Engineer: Which surface does this 64-residue minibinder cover? Its target is Golgi-associated plant pathogenesis-related protein 1-like isoform X1, from Scleractinia.

Target: MKFQTQKNLWTLWGAIFLANLFVSSVLSHPSSKESHKKKAGAFKSDDGGVEGFSFEQEGLDKHNEFRTVHGVPPMTLNAEMSQQAAAYAEKIANLGQLKHASPEERNGDGENLSFKCDMEKGQTVAEAVTNWYNEVCNPGYTFGQSAGSPGTGHFTQVVWKESTQLGIGKADRRQYGLQCTYVVARYRDAGNMMGHYAENVPKGSFDKAQACPGMSG

Starting binder: MTEEEKKALEFAKKQIKKFLDDDDEDPEYLRVIVRFGKDGKPSLEVSSDLSDEKTVDVEIILEE

A model of the two together, with the target as the first chain:
Amino acid sequence: MKFQTQKNLWTLWGAIFLANLFVSSVLSHPSSKESHKKKAGAFKSDDGGVEGFSFEQEGLDKHNEFRTVHGVPPMTLNAEMSQQAAAYAEKIANLGQLKHASPEERNGDGENLSFKCDMEKGQTVAEAVTNWYNEVCNPGYTFGQSAGSPGTGHFTQVVWKESTQLGIGKADRRQYGLQCTYVVARYRDAGNMMGHYAENVPKGSFDKAQACPGMSG
Amino acid sequence: MTEEEKKALEFAKKQIKKFLDDDDEDPEYLRVIVRFGKDGKPSLEVSSDLSDEKTVDVEIILEE
């Protein structure tokens, strides 16, 4: 199986990088109108004065915003877990790739990873959490089943009911001429436990038509 | 392509290559998104998740 998967991936990789179109979203999403500023009334000062609180609290607040939609309790910050998340963010930023920590290295905590690079500042923690959550829209999630929907493991961890503590950290790098932000989130207890999705990922008040504008599916 | 767009694409290729070469243990899913905007400002987003098979989903987005 690995050889077939590698062959298929190399074929896709070669076709895409040889100036062809990407497979799934090319068929024109003219980005219709859009930008409604939702008033997520975020009060935050980002003048760099209150670091630490600002980043970790912003990450927590964004998780808890989504958790409220799904009717699960808010998490609380764990400072030791945040220090571990920040240290691991530095490690993967030095590698220049995403790689999950082993269960032993993360003390059995759950883990979400991402990085974004662009010309300006990479990503904020709110953007990272939102991108993880948006798996509920694309590829989409079917609630009420004992197994998670394919490609939604970041979303299910964000809203996992039995995860009660969050640690979150980042590392910034300039790589390949771009500004990159690596974000690591750790969850205790770990989510995404086989057989436990129905009770840990409730629909709550989630409404796909409202939360996923422009989605077709 | 601009020099920045070339570098973003090179970094994306490196992510895919490292992932494919490092195919050990647990099945993983890698998603790589490269955007080429009209303003010449590229972006690269990468995330990973567990999967039944080792797979890569790559999107290249040309914005108008």
């Amino acid at each position: 199986m690995k050889f077939q998967t590698q062959k298929n991936l190399w074929t896709l990789w070669g076709a895409i990088f040889l100036a062809n179109l990407f497979v799934s979203s090319v068929l024109s999403h003219p980005s219709s109108k859009e930008s409604h500023k939702k008033k997520a009334g975020a009060f935050k000062s980002d003048d760099g004065g209150v670091e630490g609180f600002s980043f970790e609290q912003e990450g927590l607040d964004k998780h808890n915003e989504f958790r409220t939609v799904h009717g699960v309790p808010p998490m609380t910050l764990n400072a030791e877990m945040s220090q571990q998340a920040a240290a691991y963010a530095e490690k993967i930023a030095n590698l220049g790739q995403l790689k999950h920590a082993s269960p032993e290295e993360r003390n059995g905590d759950g883990e979400n990873l991402s990085f974004k690079c662009d010309m300006e500042k990479g990503q904020t923690v709110a953007e990272a959490v939102t991108n993880w959550y948006n798996e509920v829209c694309n590829p989409g999630y079917t609630f009420g089943q004992s197994a998670g929907s394919p490609g939604t493991g970041h979303f299910t961890q964000v809203v996992w009911k039995e995860s009660t503590q969050l640690g979150i950290g980042k590392a910034d790098r300039r790589q390949y001429g771009l500004q990159c932000t690596y974000v690591v989130a750790r969850y205790r207890d770990a989510g995404n436990m086989m057989g436990h999705y129905a009770e840990n990922v409730p629909k709550g008040s989630f409404d796909k038509a409202q939360a996923c504008p422009g989605m077709s599916g | 392509m601009t020099e920045e767009e070339k570098k973003a694409l090179e970094f994306a290729k490196k992510q895919i290559k490292k992932f494919l070469d490092d195919d050990d243990e647990d099945p993983e899913y890698l998603r790589v998104i490269v955007r080429f905007g009209k303003d010449g400002k590229p972006s690269l987003e990468v995330s990973s998740d567990l999967s039944d098979e080792k797979t890569v989903d790559v999107e290249i987005i040309l914005e108008e």

Analyst: It covers an exposed strand edge and nearby loops. The binder's second strand pairs with the backbone of target Phe115 and Cys117, while its helix lies against target Tyr176. All structures and binding outcomes here come from prediction, not measurement. Each step mutates the parent, the best binder so far.

Engineer: Does Leu44Phe with Ile61Ser sacrifice binding strength?

Analyst: Yes, predicted strength falls sharply. Binder Leu44, on the pairing strand, rests on target Phe115, while binder Ile61 has no steady contact. The variant has no reliable pose, so crowding by the new ring is only a guess.

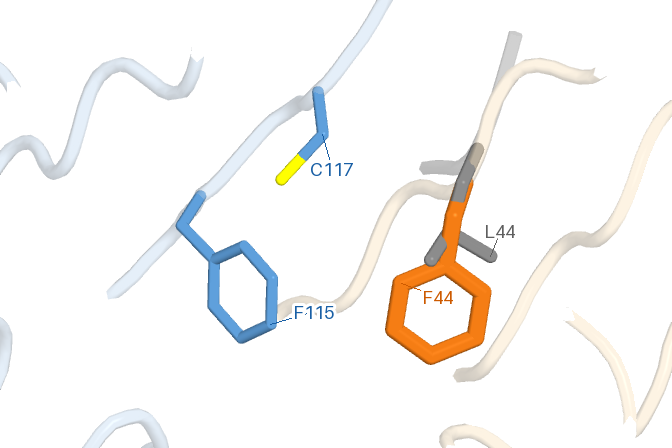
Leu44Phe, with the old side chain gray, the new one orange, and target Phe115 and Cys117 blue. These views use one predicted model apiece and draw its polar contacts as dashes; the text counts only contacts that most of the models share.

Engineer: Can I order Glu10Ile with Asp21Pro without worrying about losing binding?

Analyst: No, expect a large drop. Binder Glu10 lies against target Tyr176, and binder Asp21 has no regular partner. Proline may disturb the helix's end, but no dependable pose emerges to settle the cause.

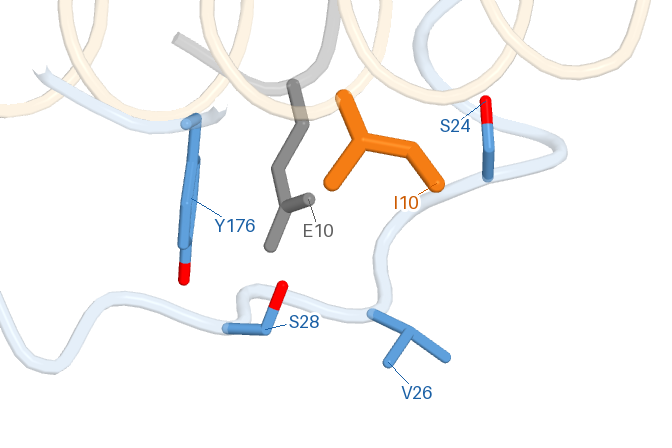
Glu10Ile with target Ser24, Val26, Ser28 and Tyr176.

Engineer: If the Gln15Asn, Ser43Thr variant were made, would it lose grip?

Analyst: Yes, its predicted grip loosens greatly. Binder Gln15 hydrogen-bonds to target Gly96's backbone, and binder Ser43 meets target Asp118. The shorter asparagine might not reach, though the variant's placement is uncertain.

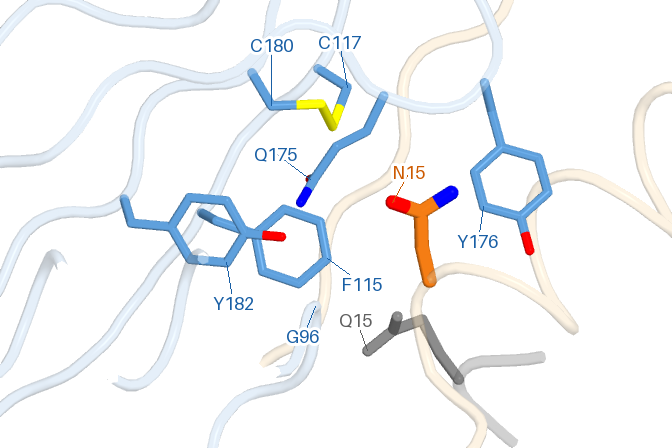
Gln15Asn laid onto the parent's pose, with target residues including Gly96 and Phe115.

Engineer: Does Phe11Val with Thr55Asn cost binding strength?

Analyst: No, predicted strength is about the same, and the parent stays. The binder helix's Phe11 touches target Phe115, Cys117, Gln175 and Tyr176; valine keeps only Tyr176. Binder position 55 loses a marginal contact. The pose shifts, and new contacts, such as binder Ser47 with target Ser114, may compensate.

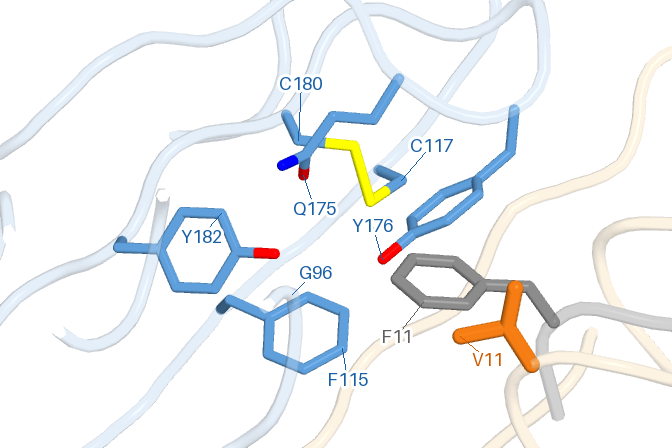
Phe11Val with target residues including Phe115, Cys117, Gln175 and Tyr176.

Engineer: Can I safely order Asp23Gly with Leu44Tyr?

Analyst: No, binding is predicted to drop. Binder loop position 23 has no steady contact either way. Binder Tyr44 keeps the backbone bond to target Cys117 but trades Phe115 packing for Cys117, Tyr176 and Leu178. Binder Lys7 and Glu10 leave target Tyr176, suggesting the ring displaces the helix.

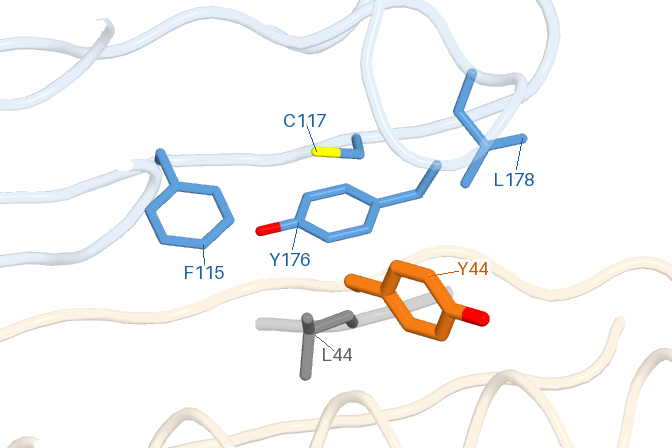
Leu44Tyr with target Phe115, Cys117, Tyr176 and Leu178.

Engineer: Would a Pro42Ala, Leu62Glu variant lose grip?

Analyst: No, its modelled grip stays about level, so the parent remains. Binder Pro42 rests on target Met119, whereas alanine only grazes Cys117 and Asp118. Binder Glu62 brushes target Phe22 and Val26, where leucine had no steady partner. Gains elsewhere in the shifted pose may offset the losses.

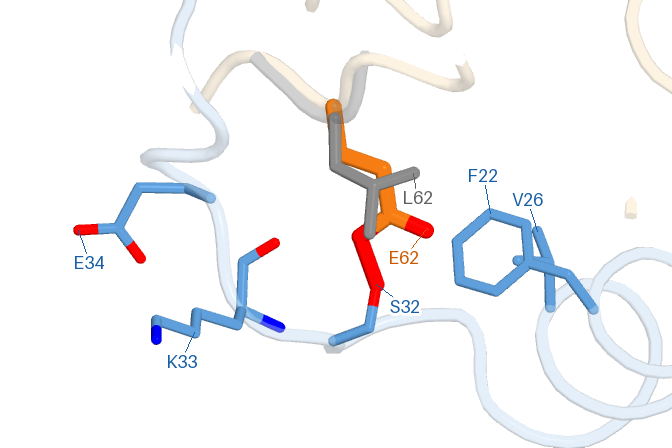
Leu62Glu, the parent laid onto the new pose, with target residues including Phe22 and Val26.

Engineer: Does Asp22Gln with Leu44Trp sacrifice strength?

Analyst: Yes, the predicted loss is large. Glutamine removes the charge behind binder Asp22's salt bridge to target Lys99, and tryptophan may be too bulky beside target Phe115. With no trustworthy pose, either could be responsible.

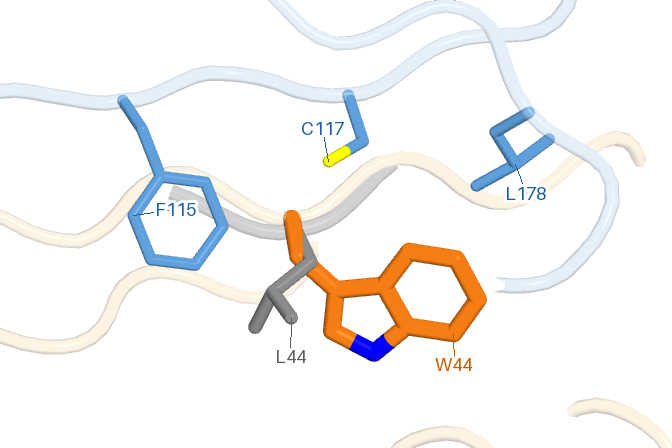
Leu44Trp with target Phe115, Cys117 and Leu178.

Engineer: Can I order Glu10Asn with Arg31Ala and keep binding?

Analyst: No, expect a steep fall. Binder Glu10 touches target Tyr176, while Arg31, on the binder's first strand, only skims target Asn138. Asparagine suits helices poorly and alanine suits strands poorly, so the fold may suffer, but the variant's contacts are unresolved.

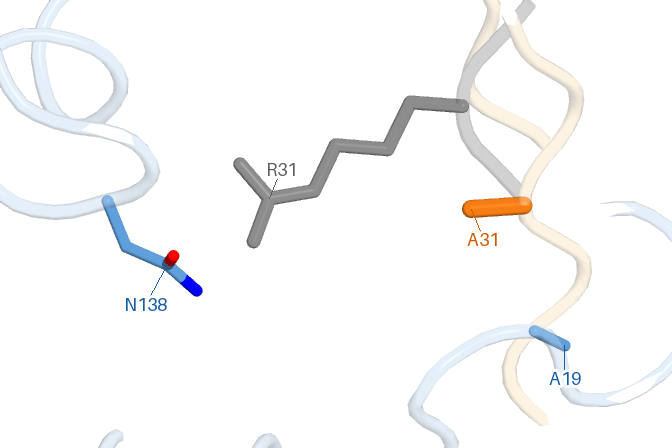
Arg31Ala with target Ala19 and Asn138.

Engineer: Would Leu9Ile with Ala12Ile loosen the grip?

Analyst: Yes, the predicted grip is far weaker. Neither helix position has a steady contact in the parent. Binder Ile9 now meets target Val23, and binder Ile12 grazes target Leu178, but binder Phe11 and Gln15 come off target Phe115. The branched side chains may reposition the helix.

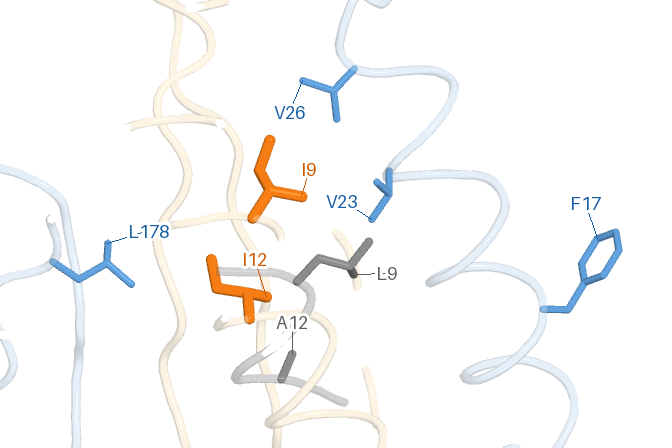
Leu9Ile and Ala12Ile with target Phe17, Val23, Val26 and Leu178.

Engineer: Does Leu44Val with Ile61Arg sacrifice strength?

Analyst: Yes, computed strength declines. Binder Val44 retains the backbone bond to target Cys117 but loses Phe115, while binder Arg61 gains only a glancing contact with target Asn138. Valine may be too short to fill leucine's place.

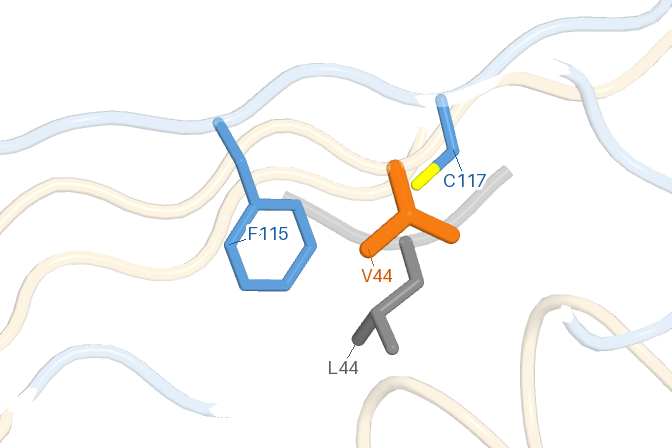
Leu44Val with target Phe115 and Cys117.

Engineer: Can I order Glu10Ala with Asp49Gln without losing binding?

Analyst: Yes, predicted binding improves greatly, and this becomes the parent. Binder Ala10 still touches target Tyr176. On the pairing strand, Asp49 sits near target Glu135, another negative charge. Glutamine removes that likely repulsion and adds hydrogen bonds to target His100, Glu111 and Asn112. In the shifted pose, binder Arg31 and Glu45 form salt bridges with target Glu135 and Lys116, respectively. The contacts point to position 49, but neither mutation is isolated.

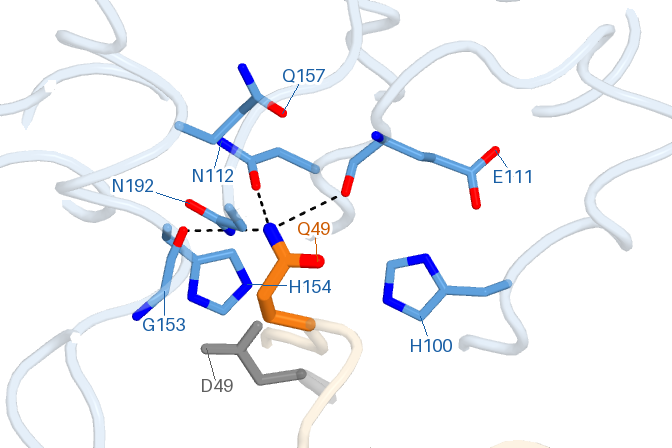
Asp49Gln with target residues including His100, Glu111, Asn112 and His154.

Engineer: Would adding Ser43Asp and Val46Thr loosen the grip?

Analyst: Yes, the modelled grip weakens severely. Binder Asp43 turns a faint contact with target Lys116 into a salt bridge, but binder Glu45 loses its own. Binder Thr46 keeps valine's contacts with target Leu98 and Phe115, although its hydroxyl may suit that greasy patch poorly.

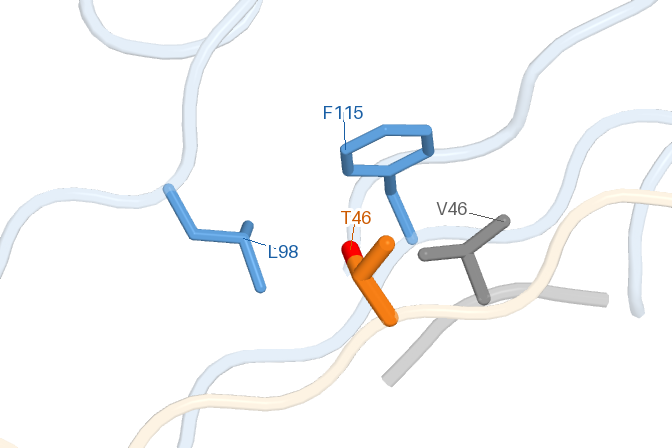
Val46Thr with target Leu98 and Phe115.

Engineer: Does Ala8Val with Leu50Pro give up strength?

Analyst: Yes, predicted strength drops. Binder Val8 meets target Leu178 more fully than alanine does. Binder Pro50 still touches target His100 but loses leucine's backbone hydrogen bond to it, plausibly because proline lacks an amide hydrogen. Binder Arg31's salt bridge also goes.

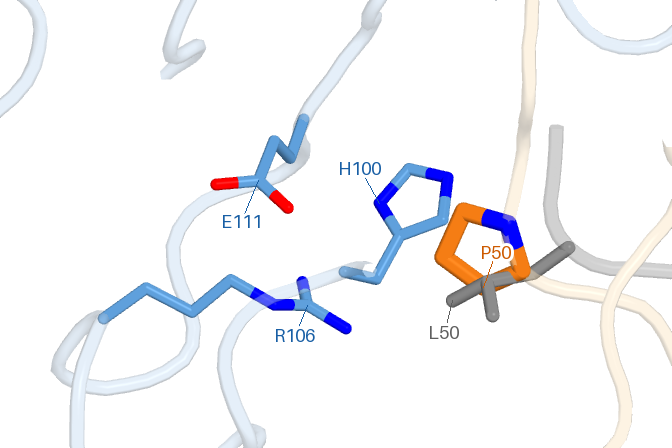
Leu50Pro with target His100, Arg106 and Glu111.

Engineer: Can I order Gln49Asn with Val58Glu without worry?

Analyst: No, expect much weaker binding. Binder Asn49 stays against target Gly153 and His154 but loses glutamine's hydrogen bonds to Glu111, Asn112 and Gly153, perhaps through shorter reach. Binder Glu58 loses valine's faint contacts and might also unsettle the third strand.

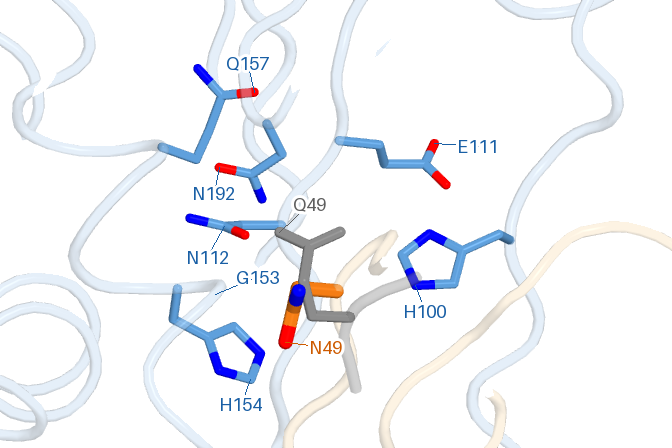
Gln49Asn with target residues including Glu111, Asn112, Gly153 and His154.

Engineer: If the Glu5Gln, Gln49Tyr variant were made, would it lose grip?

Analyst: No, its predicted grip tightens, and both mutations are kept. Binder helix position 5 has no steady contact before or after. Binder Tyr49 gives up target Glu111 and Asn112 but lies along target Gly151 through His154, hydrogen-bonding to backbone there. That broader fit may explain the gain, despite binder Glu45 losing its salt bridge.

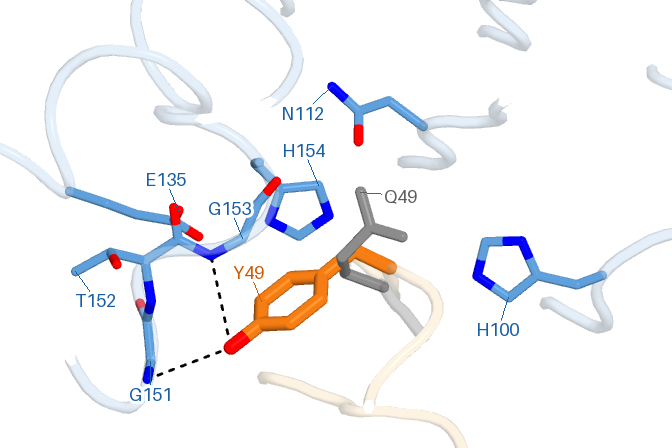
Gln49Tyr with target residues including Gly151, Thr152, Gly153 and His154.

Engineer: Which design is best overall?

Analyst: The one carrying Glu5Gln, Glu10Ala and Asp49Tyr, predicted to bind far better than the start: MTEEQKKALAFAKKQIKKFLDDDDEDPEYLRVIVRFGKDGKPSLEVSSYLSDEKTVDVEIILEE

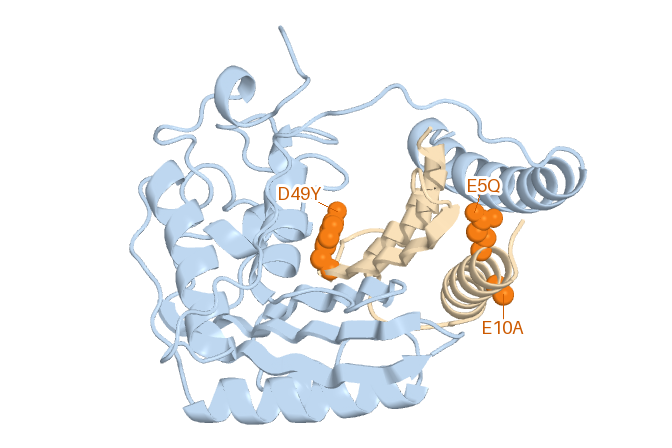
The whole final complex, target pale blue and binder pale orange, with Glu5Gln, Glu10Ala and Asp49Tyr as orange spheres.

Engineer: So what does this target want from a binder?

Analyst: The predictions favor a strand paired with target Leu113, Phe115 and Cys117, with moderately sized hydrophobic side chains, binder Leu44 and Val46, covering target Phe115. At binder position 49 they favor a neutral residue with reach, glutamine or preferably tyrosine. The binder's helix adds Phe11 and Gln15 against target Phe115, though valine seems tolerated at 11, and binder Asp22 and Arg31 complement target Lys99 and Glu135.

Because mutations come in pairs, the cautions are inferences. In the binder, avoid aromatics or valine at 44, a polar group at 46, aspartate or asparagine at 49, proline at 50, and helix changes that pull it off target Phe115.